Binder design notes: a 74-residue minibinder against a Listeria DUF1642 protein

The binder covers a patch made of one strand, the loops at either end of it and the face of a neighbouring helix. Phenylalanines give the patch a greasy centre, and lysines and a histidine add positive or polar character around it. The target is the DUF1642 domain-containing protein from Listeria booriae, and the chain shown may be one domain of it. Both the structures and the verdicts on binding came from computed models and their interface scores, not from measurements.

Target sequence: MKTSEFKQAIEEMGFITTNERDHVFVYLNKSHKDIEWSAASVRVDRIFGFKMFIKHDVKISEEKKRNLAELLFEYASTPLDEREEPKLYYVKCPVTGQYLNKSEGENKAFWWSNAYGNESNKFTREEIESFARKRDYLIDEEVTE

Starting binder sequence: SKELEKAAKADAKLLKDLLMKKLSLDSADVTLKKLDGEEEDEDDEEYEATVTYPDKDGKDKQTATFIFNPNSFN

Co-folded model of the target and the binder:
Amino acid sequence: MKTSEFKQAIEEMGFITTNERDHVFVYLNKSHKDIEWSAASVRVDRIFGFKMFIKHDVKISEEKKRNLAELLFEYASTPLDEREEPKLYYVKCPVTGQYLNKSEGENKAFWWSNAYGNESNKFTREEIESFARKRDYLIDEEVTE
Amino acid sequence: SKELEKAAKADAKLLKDLLMKKLSLDSADVTLKKLDGEEEDEDDEEYEATVTYPDKDGKDKQTATFIFNPNSFN
């Protein structure tokens, strides 16, 4: 589970997340966030490091508490190298100046276009490394958006 | 209270069992420590569960640390 996926799952439950130093903090609502009263926190830089603390007089369903605990554990148990979003690159032909695109799904198709910035234009280093060697002359440009 | 300690021990055991399942471990040790806090209510007292488990090679021990108040995982 990536850090972004974890935060999105928590926010879809109606909670609020913040990043502060080496932690993601979880707040039940804006009022709690405003007084820095977190319900949970998890280390982004270590495996199995989290805190869950909901005061006994706070109203929250047992289902929500369980779902929060399960997400915290799933994220905390994720190896560190699996938590980060991979860097993305455009692949440019030096002769034409066009950018490579890929289709979604298992049966990938490739095409060239003058436009870029679409998800179809964005490749991981691993995807680029998987190309046939005749593509070694292509230019990799880091996505900076 | 003894009931809150029993709940914290159950939570700590659950965390250990989940860790063992996730890592496919045959065994792990858990210890529980009540943290010194300035909480006014017993139900808001913090506990620290430390799970000690073997690494993938089985040669060294690793630790996991979870901080919670009683009944957080029930």

In the starting model, the binder's first helix laid Leu19 and Leu23 against the target's Phe48, Leu18 against Phe73, and Lys22 against Ser77. The binder's third strand ran along the target strand, where Thr65 and Ile67 made backbone hydrogen bonds to Phe48, Phe50 and Met52. Binder Phe66 and Phe73 filled in the greasy centre. An acidic loop covered the far end: Asp41, Asp43 and Asp44 sat at target His56, and Glu46 formed a salt bridge with target Lys51. Each round below tested one or more mutations on the best design so far, called the parent.

The first round tested L23E. My read: probably a large loss in affinity. Leu23 sits on helix 1 and had packed against the target's Phe48. The model with Glu23 gave no trustworthy placement of the binder, so its new contacts could not be read. The likely reason is that a charged side chain is a poor partner for an aromatic ring in a greasy patch. The starting design remained the parent.

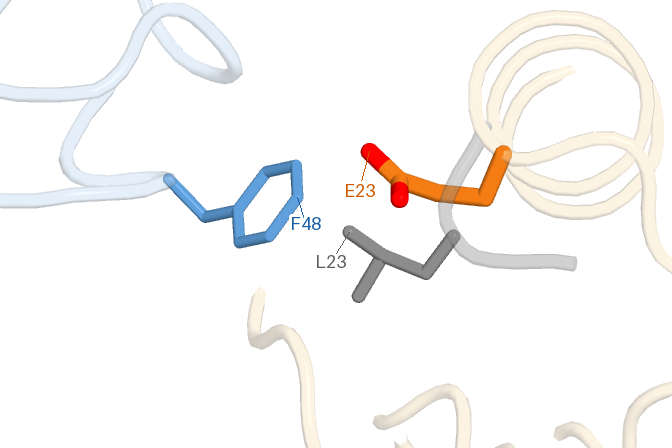
Close-up of L23E, with the old side chain in gray, the new one in orange and the target's Phe48 in blue. In every panel, a dashed line is a polar contact in that particular model; only those that persist from model to model count as bonds in the text.

The next round had K22Q installed, and the binder was predicted to be a far inferior one. Lys22 is one residue back on the same helix, and its listed contact was packing against target Ser77. The variant's pose was too uncertain to show what Gln22 did instead. Gln is polar but has no positive charge, which may have mattered, though one contact with a serine hardly accounts for so large a drop. The parent was unchanged.

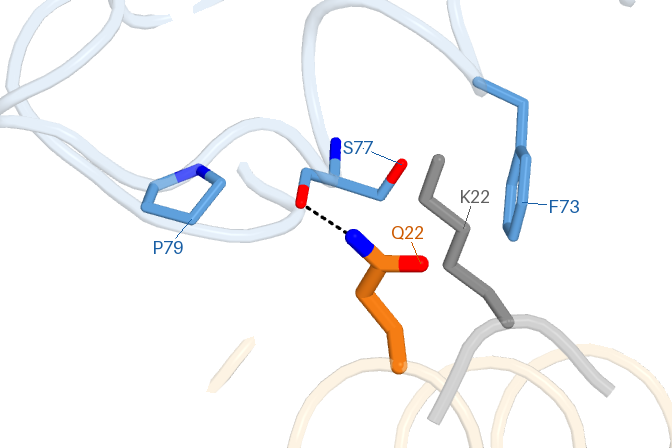
Close-up of K22Q, with the target's Phe73, Ser77 and Pro79.

Looked at Y53K+F73Y in the following round. Predicted call: greatly reduces binding. Tyr53, on the binder's second strand, had packed on target Phe48. Binder Phe73, in the loop near the C-terminus, had packed on target Phe50, Met52 and Ala69. No reliable pose came back for the pair. Lys gives up an aromatic contact and Tyr brings a hydroxyl into greasy surroundings, so either could have hurt, and the round cannot separate them. The parent stayed in place.

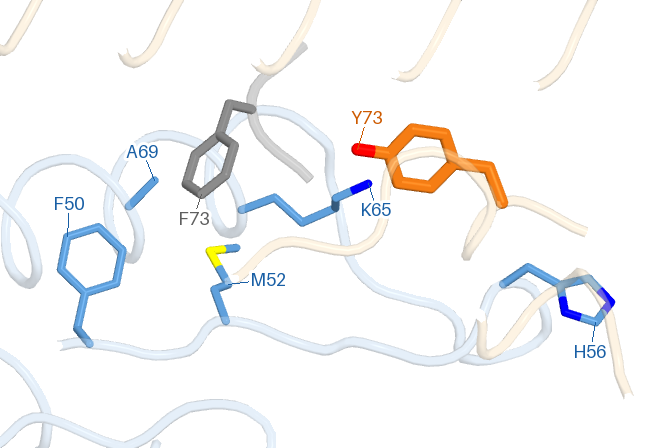
Close-up of F73Y, laid onto the earlier design's pose, with the target's Phe50, Met52, His56, Lys65 and Ala69.

The round after that paired Q62H+N69I, and with both in place the binder was expected to bind the target more avidly. Both residues are on the binder's third strand. Residue 62 had no lasting contact with the target as either Gln or His. Asn69 had packed on target Phe53 and hydrogen-bonded to the backbone of Ile54. Ile69 gave up that hydrogen bond and packed on Phe53 and Lys55. A greasy side chain suits Phe53 better than an amide does, which may explain the gain, but the two mutations were never tested apart. The double mutant became the new parent.

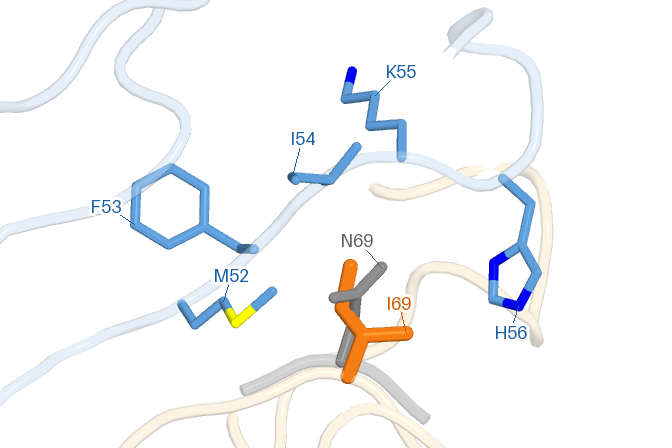
Close-up of N69I, with the target's Met52, Phe53, Ile54, Lys55 and His56.

The next round returned to helix 1 with K22V. The binder carrying it was predicted to bind the target far less avidly than the parent. Lys22 had again been packing on target Ser77, and again the variant's model was too unsure to give contacts. Val is shorter than Lys and uncharged. Gln22 also lacked the charge, so a need for positive charge here is a fair guess, although the parent's contacts do not prove it. The parent was kept.

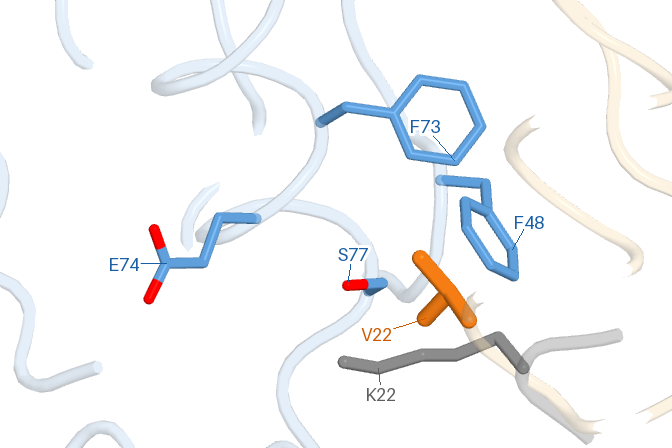
Close-up of K22V, with the target's Phe48, Phe73, Glu74 and Ser77.

Then came L19N+E39I. My read: probably a large loss in affinity. Leu19, on helix 1, had packed on target Phe48, while Glu39, in the acidic loop, had formed a salt bridge with target Lys55. The model did not settle on a dependable pose. Asn is a polar replacement in a greasy contact, and Ile cannot pair with a lysine's charge. Both changes look unfavourable, but their shares of the loss are unknown. The parent did not change.

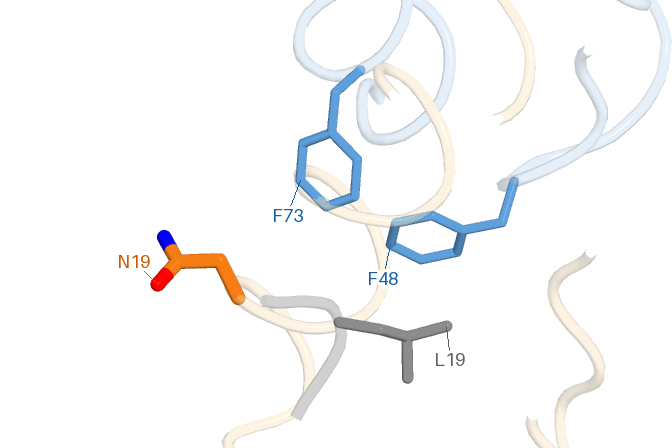
Close-up of L19N, laid onto the earlier design's pose, with the target's Phe48 and Phe73.

The next round had I67E installed, and the binder was predicted to be a superior one. Residue 67 is in the middle of the binder's third strand, and its backbone hydrogen bonds to target Phe50 and Met52 were present before and after. Ile67 had packed on Lys51. Glu67 kept that contact, added packing on Phe53 and formed a salt bridge with Lys51, while Glu46 lost its own salt bridge to the same lysine. The longer, polar side chain probably suited this lysine-and-phenylalanine surface better than Ile did. I67E was carried into the parent.

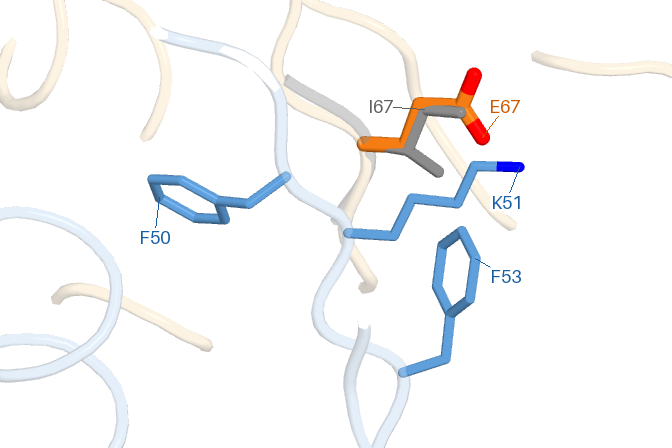
Close-up of I67E, with the target's Phe50, Lys51 and Phe53.

Looked at E67Y+F68M next. Predicted call: greatly reduces binding. Glu67 had the contacts just described, while its neighbour Phe68 made only slight contact with target Met52 and Phe53. The variant's pose could not be trusted, so there were no new contacts to compare. Tyr cannot replace the charge pairing with Lys51, but Phe68 changed as well, and the cause remains open. The parent was retained.

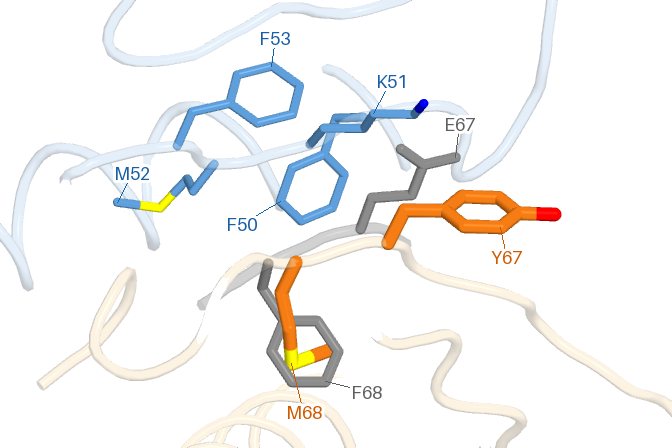
Close-up of E67Y and F68M, with the target's Phe50, Lys51, Met52 and Phe53.

The following round tried D44N, with which the binder was expected to bind the target just as before. Asp44, in the acidic loop, had packed on target Lys55 and His56 and hydrogen-bonded to both the backbone and the side chain of His56. Asn44 kept the packing on Lys55 and the hydrogen bond to the His56 backbone. Asp41 lost its contacts with His56, but Lys22 gained a salt bridge with target Glu74, and Asp43 and Ile69 picked up contacts with His56. These gains may have offset the losses. With no clear advantage, D44N was not adopted.

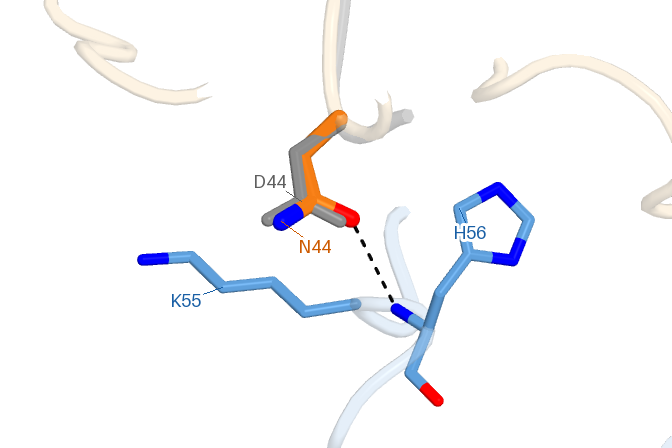
Close-up of D44N, with the target's Lys55 and His56.

E39D+E46R followed, and the binder with this pair was predicted to bind the target less avidly than the parent. Glu39's salt bridge with target Lys55 disappeared, and Asp39 held no lasting contact. Residue 46 packed on target Phe53 as either Glu or Arg. Contacts from Asp41 and Asp44 to His56 were also lost. The shorter Asp may not have reached Lys55, and Arg puts positive charge on a side of the target that already has lysines, but the two effects cannot be told apart. The parent stood.

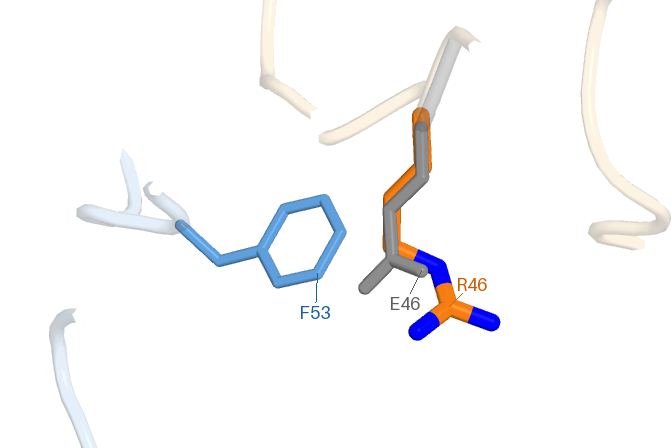
Close-up of E46R, with the target's Phe53.

The next round tested E67V. My read: probably a loss in affinity. Val67 kept the backbone hydrogen bonds to target Phe50 and Met52 and still packed on Lys51, but it lost the packing on Phe53 and the salt bridge with Lys51. Glu46 took up a salt bridge with Lys51, which evidently did not make up the difference. A short, greasy side chain probably covers this spot less well than Glu. The parent went forward as it was.

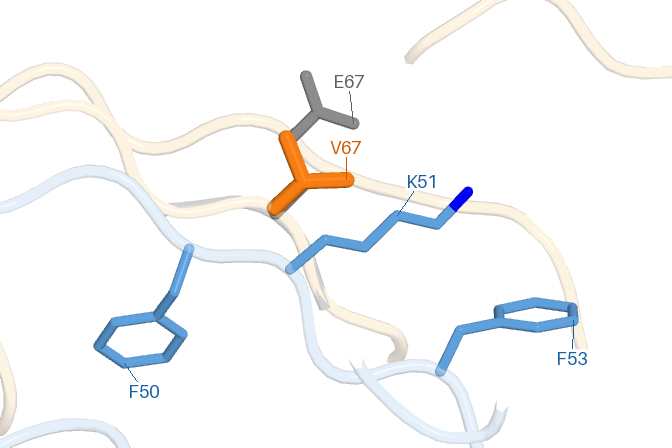
Close-up of E67V, with the target's Phe50, Lys51 and Phe53.

Next, D44E was installed, and the binder was predicted to be an inferior one. Glu44 gained a salt bridge with target Lys55, but its hydrogen bonds to His56 were gone and its negative charge now lay close to target Asp57. Asp41 and Asp43 lost contacts with His56 too. The likely reading is that one new charge pair did not pay for the lost His56 contacts and the repulsion from Asp57. D44E was left out of the parent.

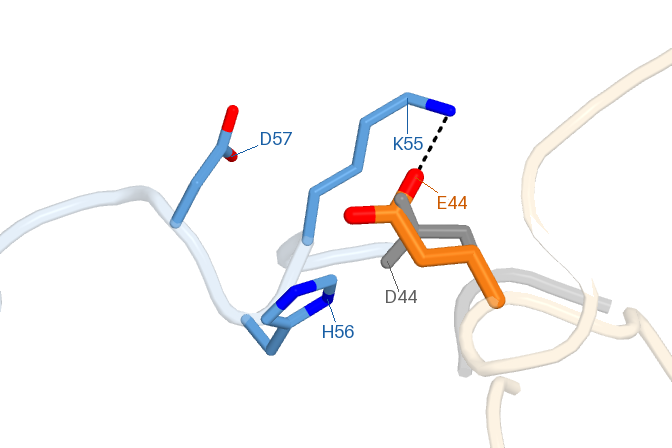
Close-up of D44E, with the target's Lys55, His56 and Asp57.

Looked at K22I+I69L in the round after. Predicted call: greatly reduces binding. In the parent, Lys22 packed on target Ser77 and Ile69 on target Phe53. The model offered no dependable pose for the pair. Ile22, like Gln22 and Val22, lacks a positive charge, which may be the larger problem, since Leu69 is still greasy. That remains a guess, because the mutations came together. The parent was unaltered.

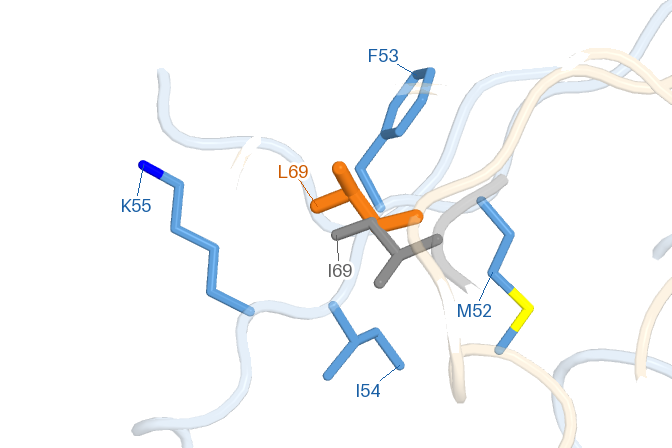
Close-up of I69L, with the target's Met52, Phe53, Ile54 and Lys55.

The next round tried E67Q, with which the binder was expected to bind the target about as well as before. Gln67 kept the backbone hydrogen bonds and the packing on target Lys51 and Phe53, and lost only the salt bridge with Lys51. Together with the Val67 result, this suggests that a long, polar side chain matters more here than the negative charge itself. Glu67 stayed in the parent.

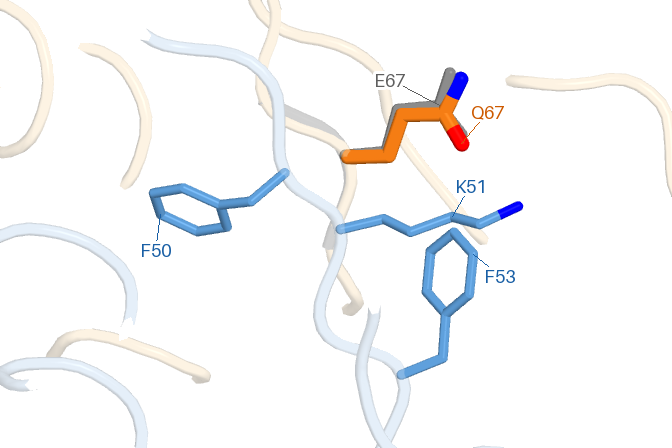
Close-up of E67Q, with the target's Phe50, Lys51 and Phe53.

D43A came next, and the binder with it was predicted to bind the target as avidly as the parent. Asp43, in the acidic loop, had packed on target His56, and Ala43 did the same. Lys22 also gained a salt bridge with target Glu74. The charge at residue 43 seems to add little, since the small Ala kept the contact. Asp43 was retained.

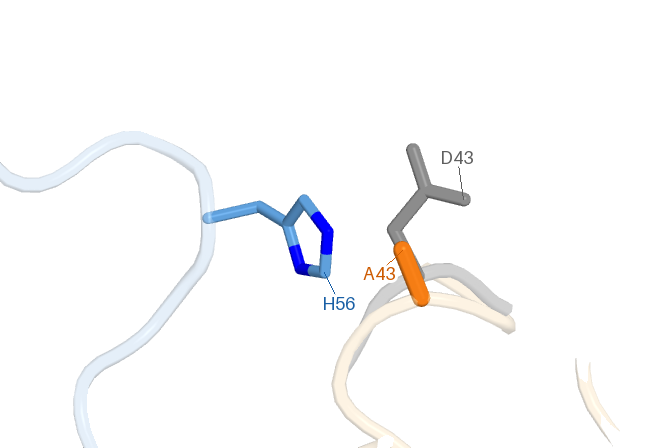
Close-up of D43A, with the target's His56.

The following round tested S72L. My read: probably a gain in affinity. Ser72, in the loop after the third strand, had only grazed target Met52 and Ala69, whereas Leu72 packed on Phe50, Met52 and Ala69. Nearby, Leu15 began to pack on Phe50 and Lys22 on Phe48, while binder Phe73 lost its contact with Phe50 and Thr65 its backbone hydrogen bond to Phe48. A larger greasy side chain probably suits this greasy part of the target. S72L joined the parent.

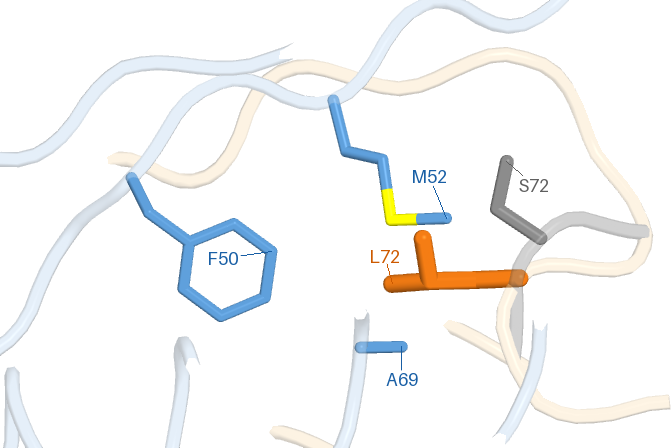
Close-up of S72L, with the target's Phe50, Met52 and Ala69.

Another round had E46I installed, and the binder was predicted to be an equivalent one. Residue 46, in the loop, packed on target Phe53 as Glu and still did as Ile. With Glu67 already paired to Lys51, the charge at residue 46 may have been dispensable. E46I was not carried forward.

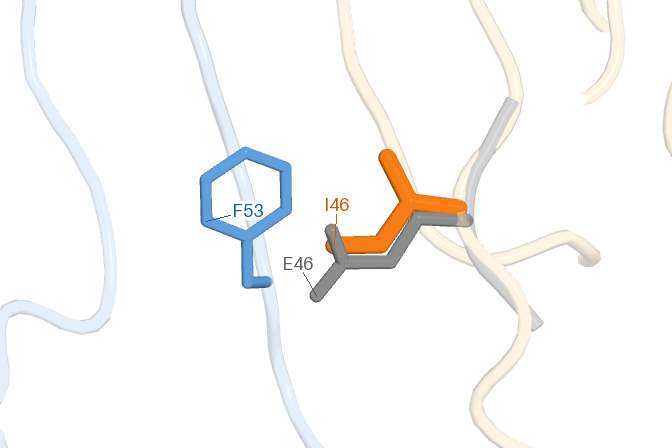
Close-up of E46I, with the target's Phe53.

The best design overall was therefore the starting binder with Q62H+N69I+I67E+S72L, predicted to bind far better than the start.

Final binder sequence: SKELEKAAKADAKLLKDLLMKKLSLDSADVTLKKLDGEEEDEDDEEYEATVTYPDKDGKDKHTATFEFIPNLFN

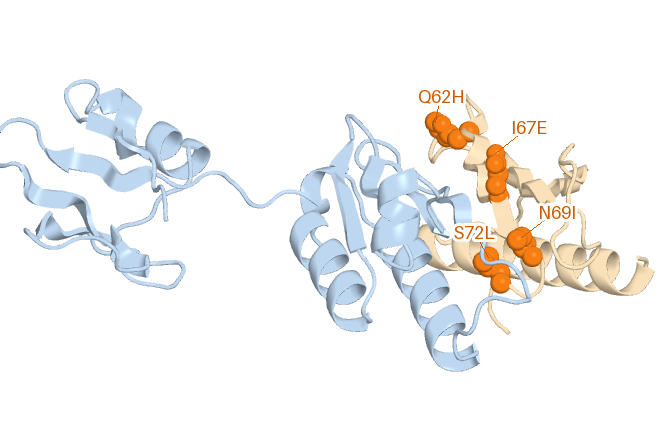
The whole final complex, with the target in pale blue, the binder in pale orange and the side chains that differ from the start shown as orange spheres.

Taken together, the predictions favor a binder that presents a greasy helix face to Phe48 and Phe73 of the target. Leu belongs at binder position 23, where Glu was strongly disfavored. Leu19 and the aromatics Tyr53 and Phe73 are best left alone too, though the evidence on each comes from paired mutations. Lys22 should stay: Gln and Val each cost a great deal, and Ile did so alongside another change. Its contacts only partly explain why.

Along the target strand, position 67 wants a long, polar side chain over Lys51 and Phe53. Glu and Gln looked equivalent, while Ile and Val looked weaker. Ile69 and Leu72 add greasy cover over Phe53 and over Phe50, Met52 and Ala69, with the caution that Ile69 arrived together with His62.

At the His56 end, position 44 accepts Asp or Asn, but the longer Glu is best avoided near Asp57. Position 43 tolerates Ala, and position 46 tolerates Ile. Glu39 is worth keeping for its salt bridge with Lys55, although it too was changed only in pairs. The main things to avoid are charge facing Phe48 and the loss of Lys22.